A histidine on a short loop between two strands marked one edge of the binding site on the target, a bacterial NUDIX domain-containing protein. The site extended across neighboring strands and loops to the C-terminal helix and tail. The binder was a 113-residue nanobody. All structures and binding outcomes described here were computed, and none was measured in an assay.

Target sequence: MIATKACPIVLHSRHGIVHILAFKHPAAGHQLVKGTIEHGESSPEAAIRELCEESGICDAHVVSDLGLWNASYQEQIWSFQLCESGAELPDEWTFETSDDGGHTFAFYWHPLQRDLPEQCHPLFQSALREVRVRIGALTRPA

Starting nanobody: QVQLVESGGGLVQPGRSLRLSCAASGYTLRFSLVAWYRQAPGKQRELVASILGAINTDYADSVKGRFTISRDNGKNTVYLQMNSLKPEDTAVYYCNVPLGDYWGQGTQVTVSS

Co-folded model of the target and the binder:
Amino acid sequence: MIATKACPIVLHSRHGIVHILAFKHPAAGHQLVKGTIEHGESSPEAAIRELCEESGICDAHVVSDLGLWNASYQEQIWSFQLCESGAELPDEWTFETSDDGGHTFAFYWHPLQRDLPEQCHPLFQSALREVRVRIGALTRPA
Amino acid sequence: QVQLVESGGGLVQPGRSLRLSCAASGYTLRFSLVAWYRQAPGKQRELVASILGAINTDYADSVKGRFTISRDNGKNTVYLQMNSLKPEDTAVYYCNVPLGDYWGQGTQVTVSS
């Protein structure tokens, strides 16, 4: 498989519970950060770039490659990249993007073990479930 | 299989320090949320501190500024440095990995004159 999308994964802990970075798109609902890998760009590079461009987290680095996932959607192959920020992040924030005519994304921390809230395209529910499995596998190699 | 082993507990006078250790086998702590809980007699188990990654730490209000959680990934071990101990810190302290619901056996900390 050859990756077409990069998905940066950022984790956070609150009250003993693992959370994952998510956001609400004003029209499309709840999502994970994801973007197209550009020509000549590696998956880790794309993940860091998309994280900065879509969320404003521009000091992150990749700490583990969680591998490729066939999303079975529009021929997308996602590369999951576990990232860590160099600095403490807020509990929530908004970020202005110029893509798709300009939108304000509302970022928050979502409990890793729970499905995303409605409204949410099934693609992102499936992605979250896949991330859940891969994080678990990272701590208990076969 | 997976084992979490706490050590470093004991009897100490108020104002003194202890360092607890949680060593893991069969599980890699580096990428996991690791927590310290404590339970005093007759009380519910409460979260004391947690660590995820390099900088993501959380502390109960009652221990902020006195306790520090840290990890040594080379030793697959998480620590709880407990300074300025008070009698109300007396409890059994447990190491926990919430993902997979793994718990150690606990280590007793007693702070008494």

Residues were numbered sequentially along each chain rather than by an antibody scheme. In the starting model, CDR1 spanned the site, while CDR2 lay mainly against the target's Leu11 to His15 segment. Each variant was made from, and compared with, the best design so far, called the parent. Mutated residues always belong to the binder, and their contact partners to the target.

## Variant 1

The mutations were p.Phe31His in CDR1 and p.Ser50His in CDR2. Phe31 had packed against target Val63, Ser64 and Leu138, while Ser50 grazed Ser13 and Gly16. The variant was predicted to lose much affinity. No reliable complex emerged, possibly because histidine was too polar for the first position or too bulky for the second.

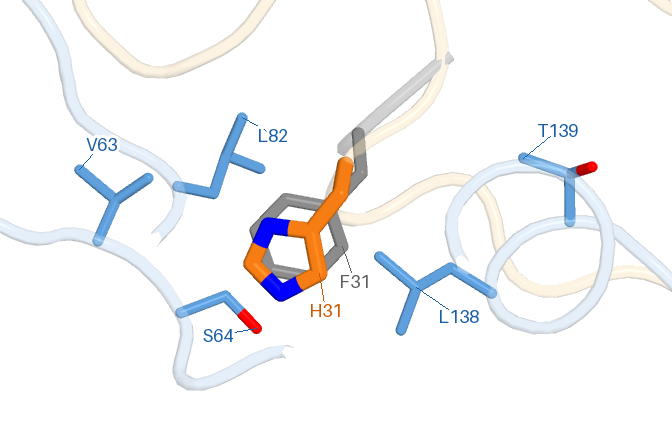
The p.Phe31His site near target Val63, Ser64 and Leu138, with the old side chain gray, the new one orange and target residues blue. These views use one predicted model apiece and draw its polar contacts as dashes; the text follows the consensus of the predictions, so the two can differ.

## Variant 2

The mutation p.Gly26Met filled a CDR1 position without steady contacts, and p.Asn56Asp replaced a CDR2 residue hydrogen-bonded to target His12 and Ser13. In predicted binding, the pair made the binder superior to the parent, and both were carried forward. Met26 brushed Thr139 and Arg140, while Asp56 kept bonds to His12 and the Ser13 backbone. A carboxylate may have suited these donors, but neither mutation was tested alone.

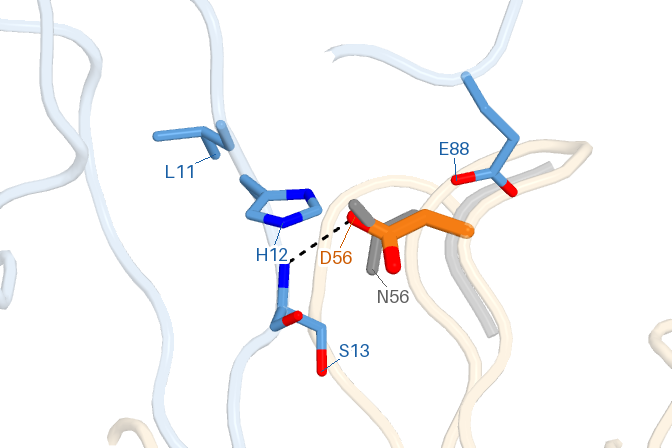
The p.Asn56Asp site beside target His12 and Ser13.

## Variant 3

This variant combined p.Phe31Gln, p.Leu33Tyr, p.Asp56Glu and p.Asp58Glu. Phe31 had contacted target Ser64 and Leu138, and Leu33 had rested on Ser13, Gly16, Ile17 and Val18. Asp56 bonded to His12 and Ser13, and Asp58 skimmed His15. So mutated, the binder was expected to bind far less strongly. Its placement was uncertain, and no single mutation could be blamed.

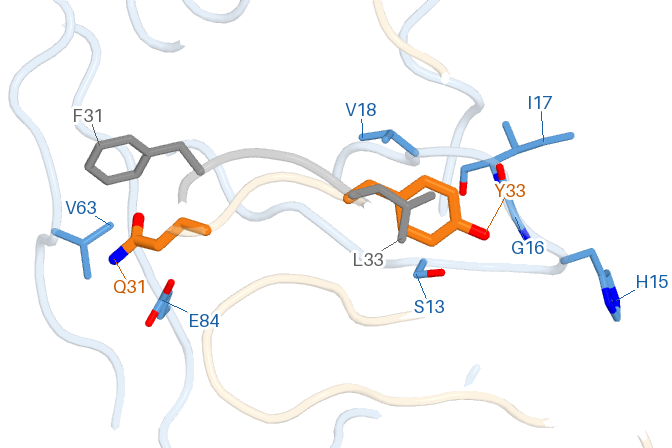
The p.Leu33Tyr and p.Phe31Gln side chains, overlaid on the parent's pose near target Ser13, Val18 and Val63.

## Variant 4

The mutation p.Tyr27Asp removed a CDR1 ring that lay on target Thr139 and Arg140 and hydrogen-bonded to Thr139. Alongside it, p.Leu52Arg replaced a CDR2 residue packed against Leu11, His12 and Ser13. The swaps left a much weaker predicted binder. No dependable pose was found, perhaps because both put charges on packing surfaces.

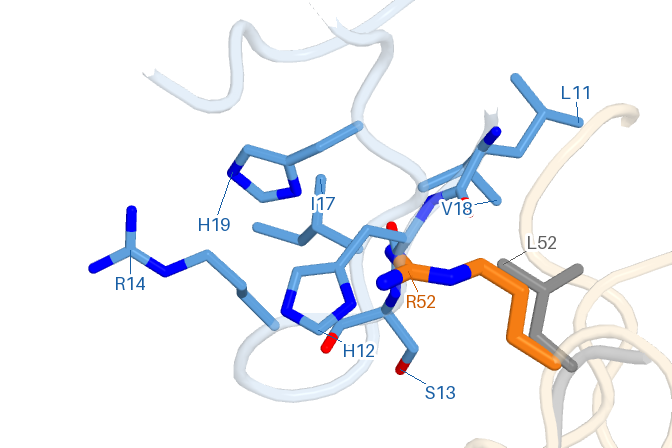
The p.Leu52Arg side chain, overlaid on the parent's pose near target Leu11, His12 and Ser13.

## Variant 5

The single mutation p.Leu52Asp altered the same contact with target Leu11, His12 and Ser13. The computed result was a large loss relative to the parent. The complex could not be placed reliably, suggesting that a short, charged group was a poor substitute for leucine's nonpolar surface.

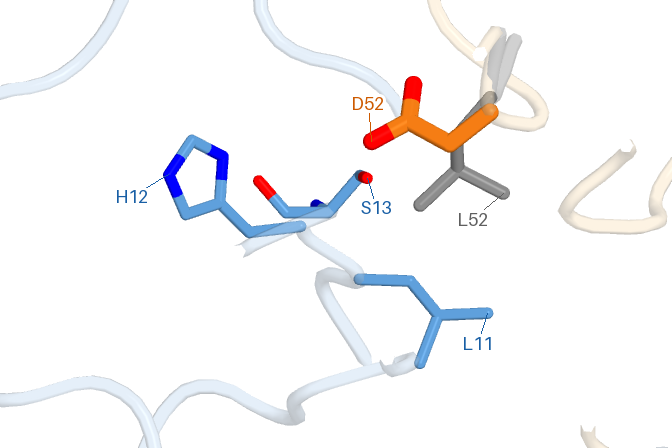
The p.Leu52Asp side chain, overlaid on the parent's pose near target Leu11, His12 and Ser13.

## Variant 6

Here p.Asp56Gly removed the side chain facing target His12 and Ser13, and p.Leu99Pro changed a CDR3 residue lightly touching Gln113, Ile135 and Gly136. Predicted affinity fell sharply. No credible pose remained; lost hydrogen bonding or a distorted CDR3 could each have been responsible.

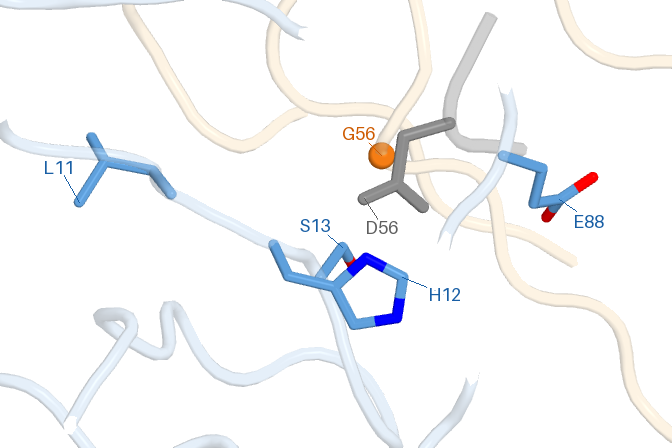
The p.Asp56Gly site beside target His12 and Ser13.

## Variant 7

CDR2 received p.Ala54Val and p.Asp58Pro, and CDR3 received p.Gly100Glu and p.Tyr102Ser. Ala54 and Asp58 had grazed target Glu84 and His15, respectively, Gly100 had no steady partner, and Tyr102 bonded to Arg140. The modelled binder was far inferior to the parent. Its binding mode was unresolved, and losing the tyrosine's reach was only one of several possible causes.

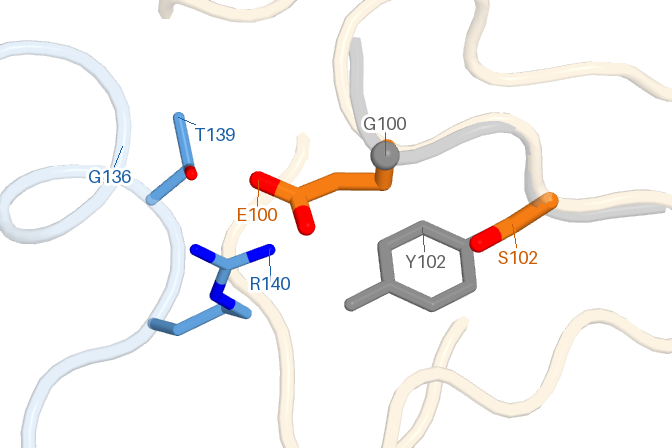
The p.Gly100Glu and p.Tyr102Ser side chains, overlaid on the parent's pose near target Gly136, Thr139 and Arg140.

## Variant 8

The mutations p.Ser32Lys and p.Ile55Tyr enlarged a residue marginally touching target Thr139 and another packed against Ala87. With them, the binder was predicted to bind much less strongly. It had no trustworthy pose, and either larger side chain may have crowded the interface.

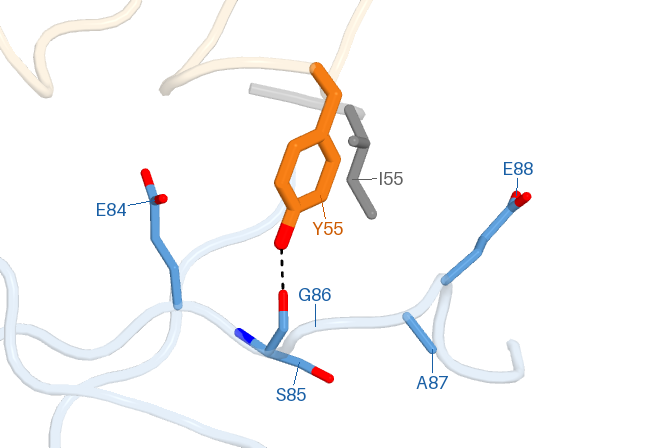
The p.Ile55Tyr site beside the target segment from Glu84 to Glu88.

## Variant 9

The mutation p.Leu33Asn changed the residue covering target Ser13, Gly16, Ile17 and Val18, while p.Gly53Gln added a side chain near Glu84. These substitutions yielded a considerably weaker predicted binder. No convincing complex formed. An amide plausibly suited Ile17 and Val18 poorly, although its effect was not isolated.

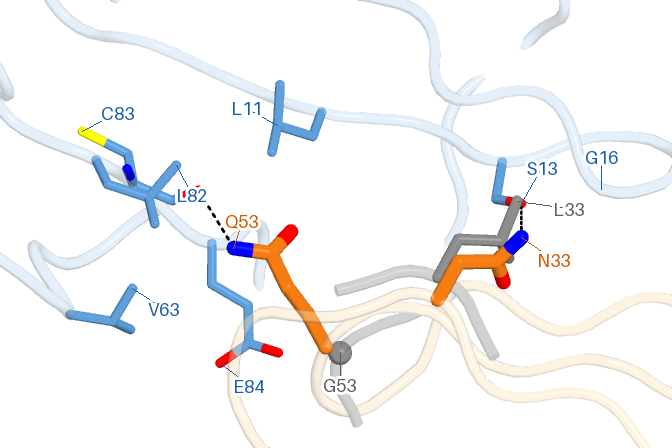
The p.Leu33Asn and p.Gly53Gln sites near target Ser13, Gly16 and Glu84.

## Variant 10

Within CDR1, p.Tyr27Gln replaced the ring on target Thr139 and Arg140, and p.Arg30Val replaced a residue skimming Val63. The computed outcome was a heavy loss against the parent. Neither new residue made steady contact, binder Thr28 lost its backbone bond to Thr139, and binder Leu33 left Ser13. New contacts with target Pro141 and Glu84 apparently failed to compensate for the loosening of CDR1.

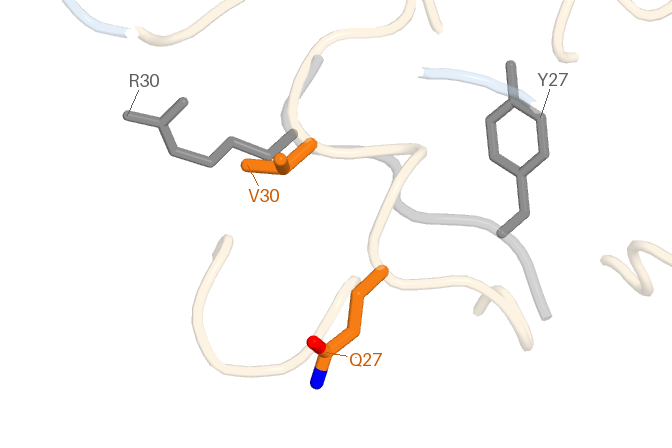
The p.Tyr27Gln and p.Arg30Val sites, with the parent overlaid on the new pose and no target residue near enough to draw.

## Variant 11

This variant carried p.Ser32Ile, p.Leu52Ile, p.Ile55Val and p.Asp56Lys. Ser32 had brushed target Thr139, Leu52 had packed on Leu11 through Ser13, Ile55 had met Ala87, and Asp56 had bonded to His12 and Ser13. The variant lost much of its predicted affinity. No reliable pose emerged. Replacing a hydrogen-bond acceptor with lysine was the most drastic change, but the other mutations may have contributed.

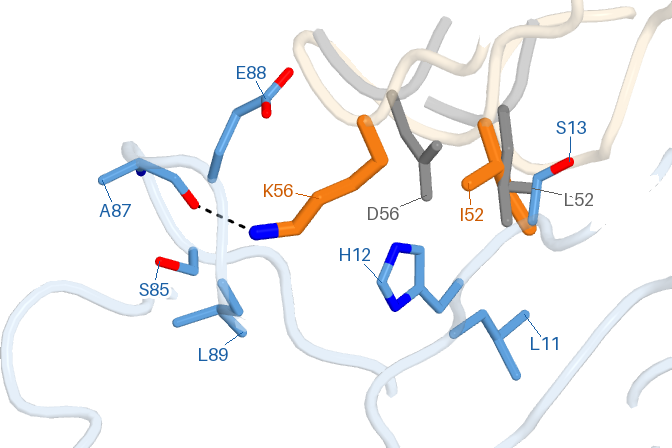
The p.Leu52Ile and p.Asp56Lys sites near target Leu11, His12 and Ser13.

## Variant 12

On its own, p.Leu33Val shortened the side chain lying on target Ser13, Gly16, Ile17 and Val18. In predicted binding, it made the binder inferior to the parent. Val33 retained the other contacts but no longer reached Ile17, suggesting that leucine's length mattered.

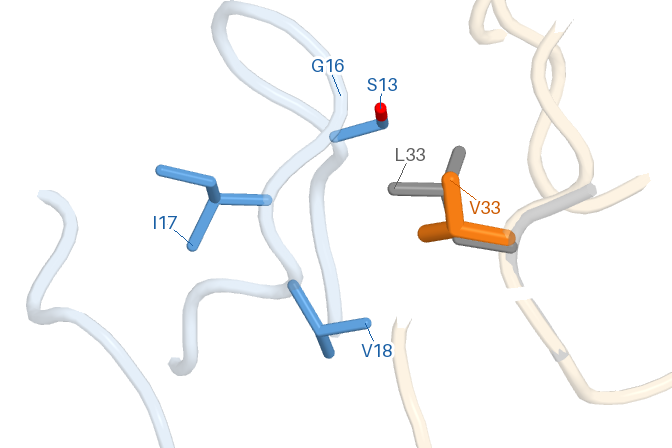
The p.Leu33Val site against target Ser13, Gly16, Ile17 and Val18.

## Variant 13

The mutation p.Leu33Thr placed a hydroxyl against that same target patch. The binder was expected to bind far less strongly than the parent. Thr33 hydrogen-bonded to Ser13 and touched Gly16 but lost both Ile17 and Val18. Binder Arg30 gained a salt bridge with target Glu84, yet the new polar contacts seemingly could not replace the nonpolar packing. Because threonine and valine are similar in size, the steeper loss implicated polarity.

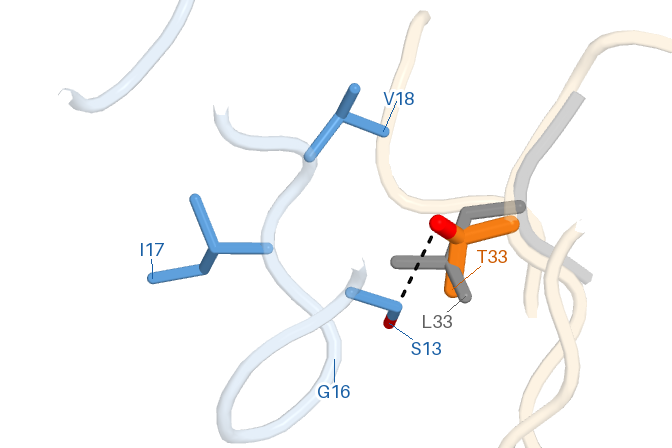
The p.Leu33Thr site against target Ser13, Gly16, Ile17 and Val18.

## Variant 14

The adjacent mutations p.Ile55Arg and p.Asp56Thr changed the residues packed on target Ala87 and bonded to His12 and Ser13. They left a much weaker predicted binder. Arg55 contacted Gly86 instead, Thr56 only grazed its partners, and binder Tyr27 lost its packing on Arg140. The missing hydrogen bonds at position 56 were a likely contributor.

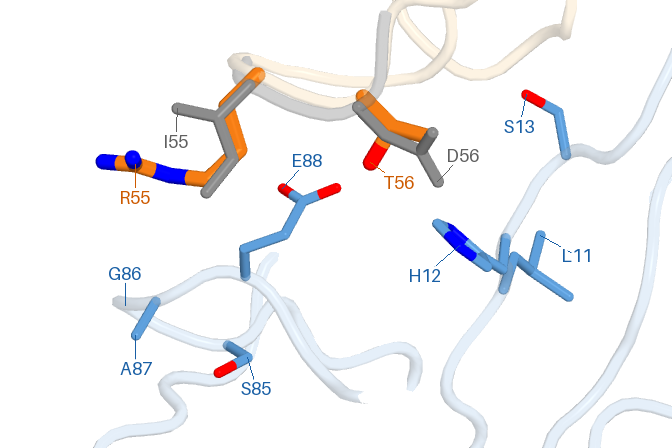
The p.Ile55Arg and p.Asp56Thr sites near target His12, Ser13, Gly86 and Ala87.

## Variant 15

The single mutation p.Asp58Glu lengthened a CDR2 side chain that had only skimmed target His15. The computed result was a gain over the parent, and the mutation was retained. Glu58 hydrogen-bonded to both the side chain and backbone of His15, presumably because the extra methylene brought the carboxylate within reach. Its companions in variant 3 had probably masked this benefit.

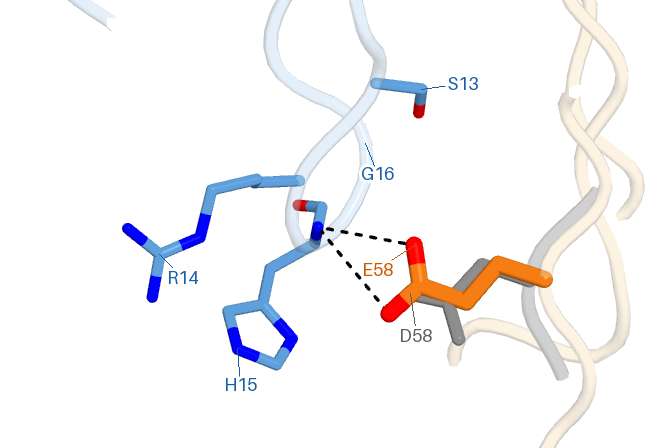
The p.Asp58Glu site beside target Arg14, His15 and Gly16.

## Variant 16

The mutation p.Phe31Ser removed the ring then packed against target Ser64, Leu82 and Leu138. The variant was predicted to lose affinity steeply. It had no dependable pose, probably because a small polar residue left this largely hydrophobic patch uncovered.

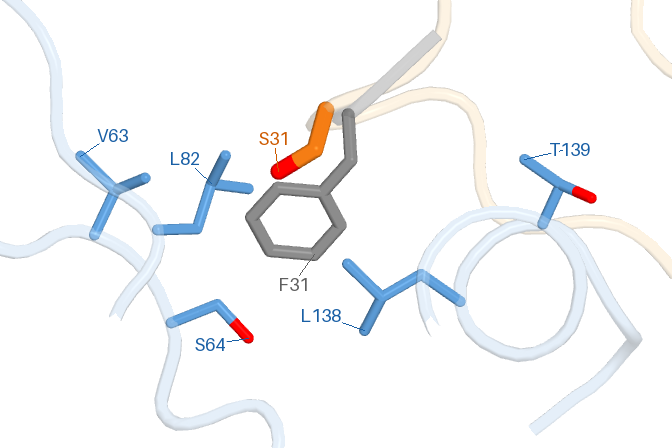
The p.Phe31Ser site near target Ser64, Leu82 and Leu138.

## Variant 17

The mutations were p.Thr28Ser, p.Leu29Phe, p.Phe31Leu and p.Gly53Asn. Thr28 had shared a backbone hydrogen bond with target Thr139, Leu29 had no steady contact, Phe31 had covered Ser64, Leu82 and Leu138, and Gly53 had grazed Glu84. In predicted binding, the combination was far superior to the parent, and all four were kept.

Ser28 now bonded backbone-to-backbone with Leu138, Leu31 packed on Val63 and Leu138, and Asn53 met Glu84; Phe29 had no steady partner. Binder Tyr27 lost target Thr139, but binder Met26 packed on it, Val2 reached Pro141, and Ser25 gained a backbone bond to Ala142. CDR1 appeared to have shifted into a more extensive pairing with the target's C-terminal segment, although no individual mutation could be credited.

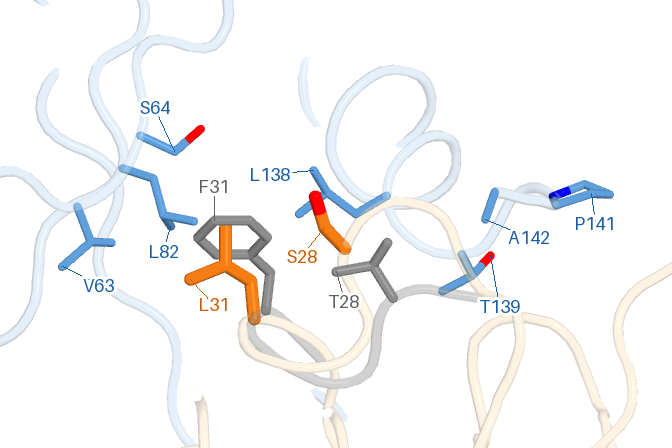
The p.Phe31Leu and p.Thr28Ser sites near target Val63, Leu138 and Thr139.

## Final design and target preferences

Variant 17 was the best design overall, with a confidently modelled interface and far better predicted binding than the start. It carried p.Gly26Met, p.Thr28Ser, p.Leu29Phe, p.Phe31Leu, p.Gly53Asn, p.Asn56Asp and p.Asp58Glu.

Final nanobody: QVQLVESGGGLVQPGRSLRLSCAASMYSFRLSLVAWYRQAPGKQRELVASILNAIDTEYADSVKGRFTISRDNGKNTVYLQMNSLKPEDTAVYYCNVPLGDYWGQGTQVTVSS

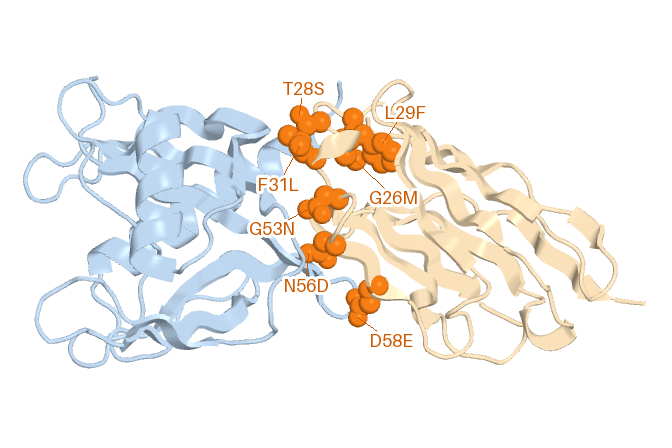
The final complex, with the target pale blue, the binder pale orange and side chains that differ from the start shown as orange spheres.

The predictions favored nonpolar side chains at three binder positions. Position 31 took phenylalanine or leucine against target Val63 and Leu138. Position 33 did best with leucine, long enough to reach Ile17 and Val18, and position 52 with leucine against Leu11 and His12.

Along the target's His12 to Gly16 segment, they favored hydrogen-bond acceptors of suitable length: aspartate at binder position 56, supported only in combination, and glutamate at 58, supported on its own. At the target's C-terminus, the best model paired the backbones of binder Ser25, Tyr27 and Ser28 with Ala142, Arg140 and Leu138, respectively.

The clearest changes to avoid were small or polar residues at binder positions 31 and 33 and a negative charge at 52. Replacing Tyr27, Ile55 or Asp56 also accompanied large predicted losses, although always alongside other mutations.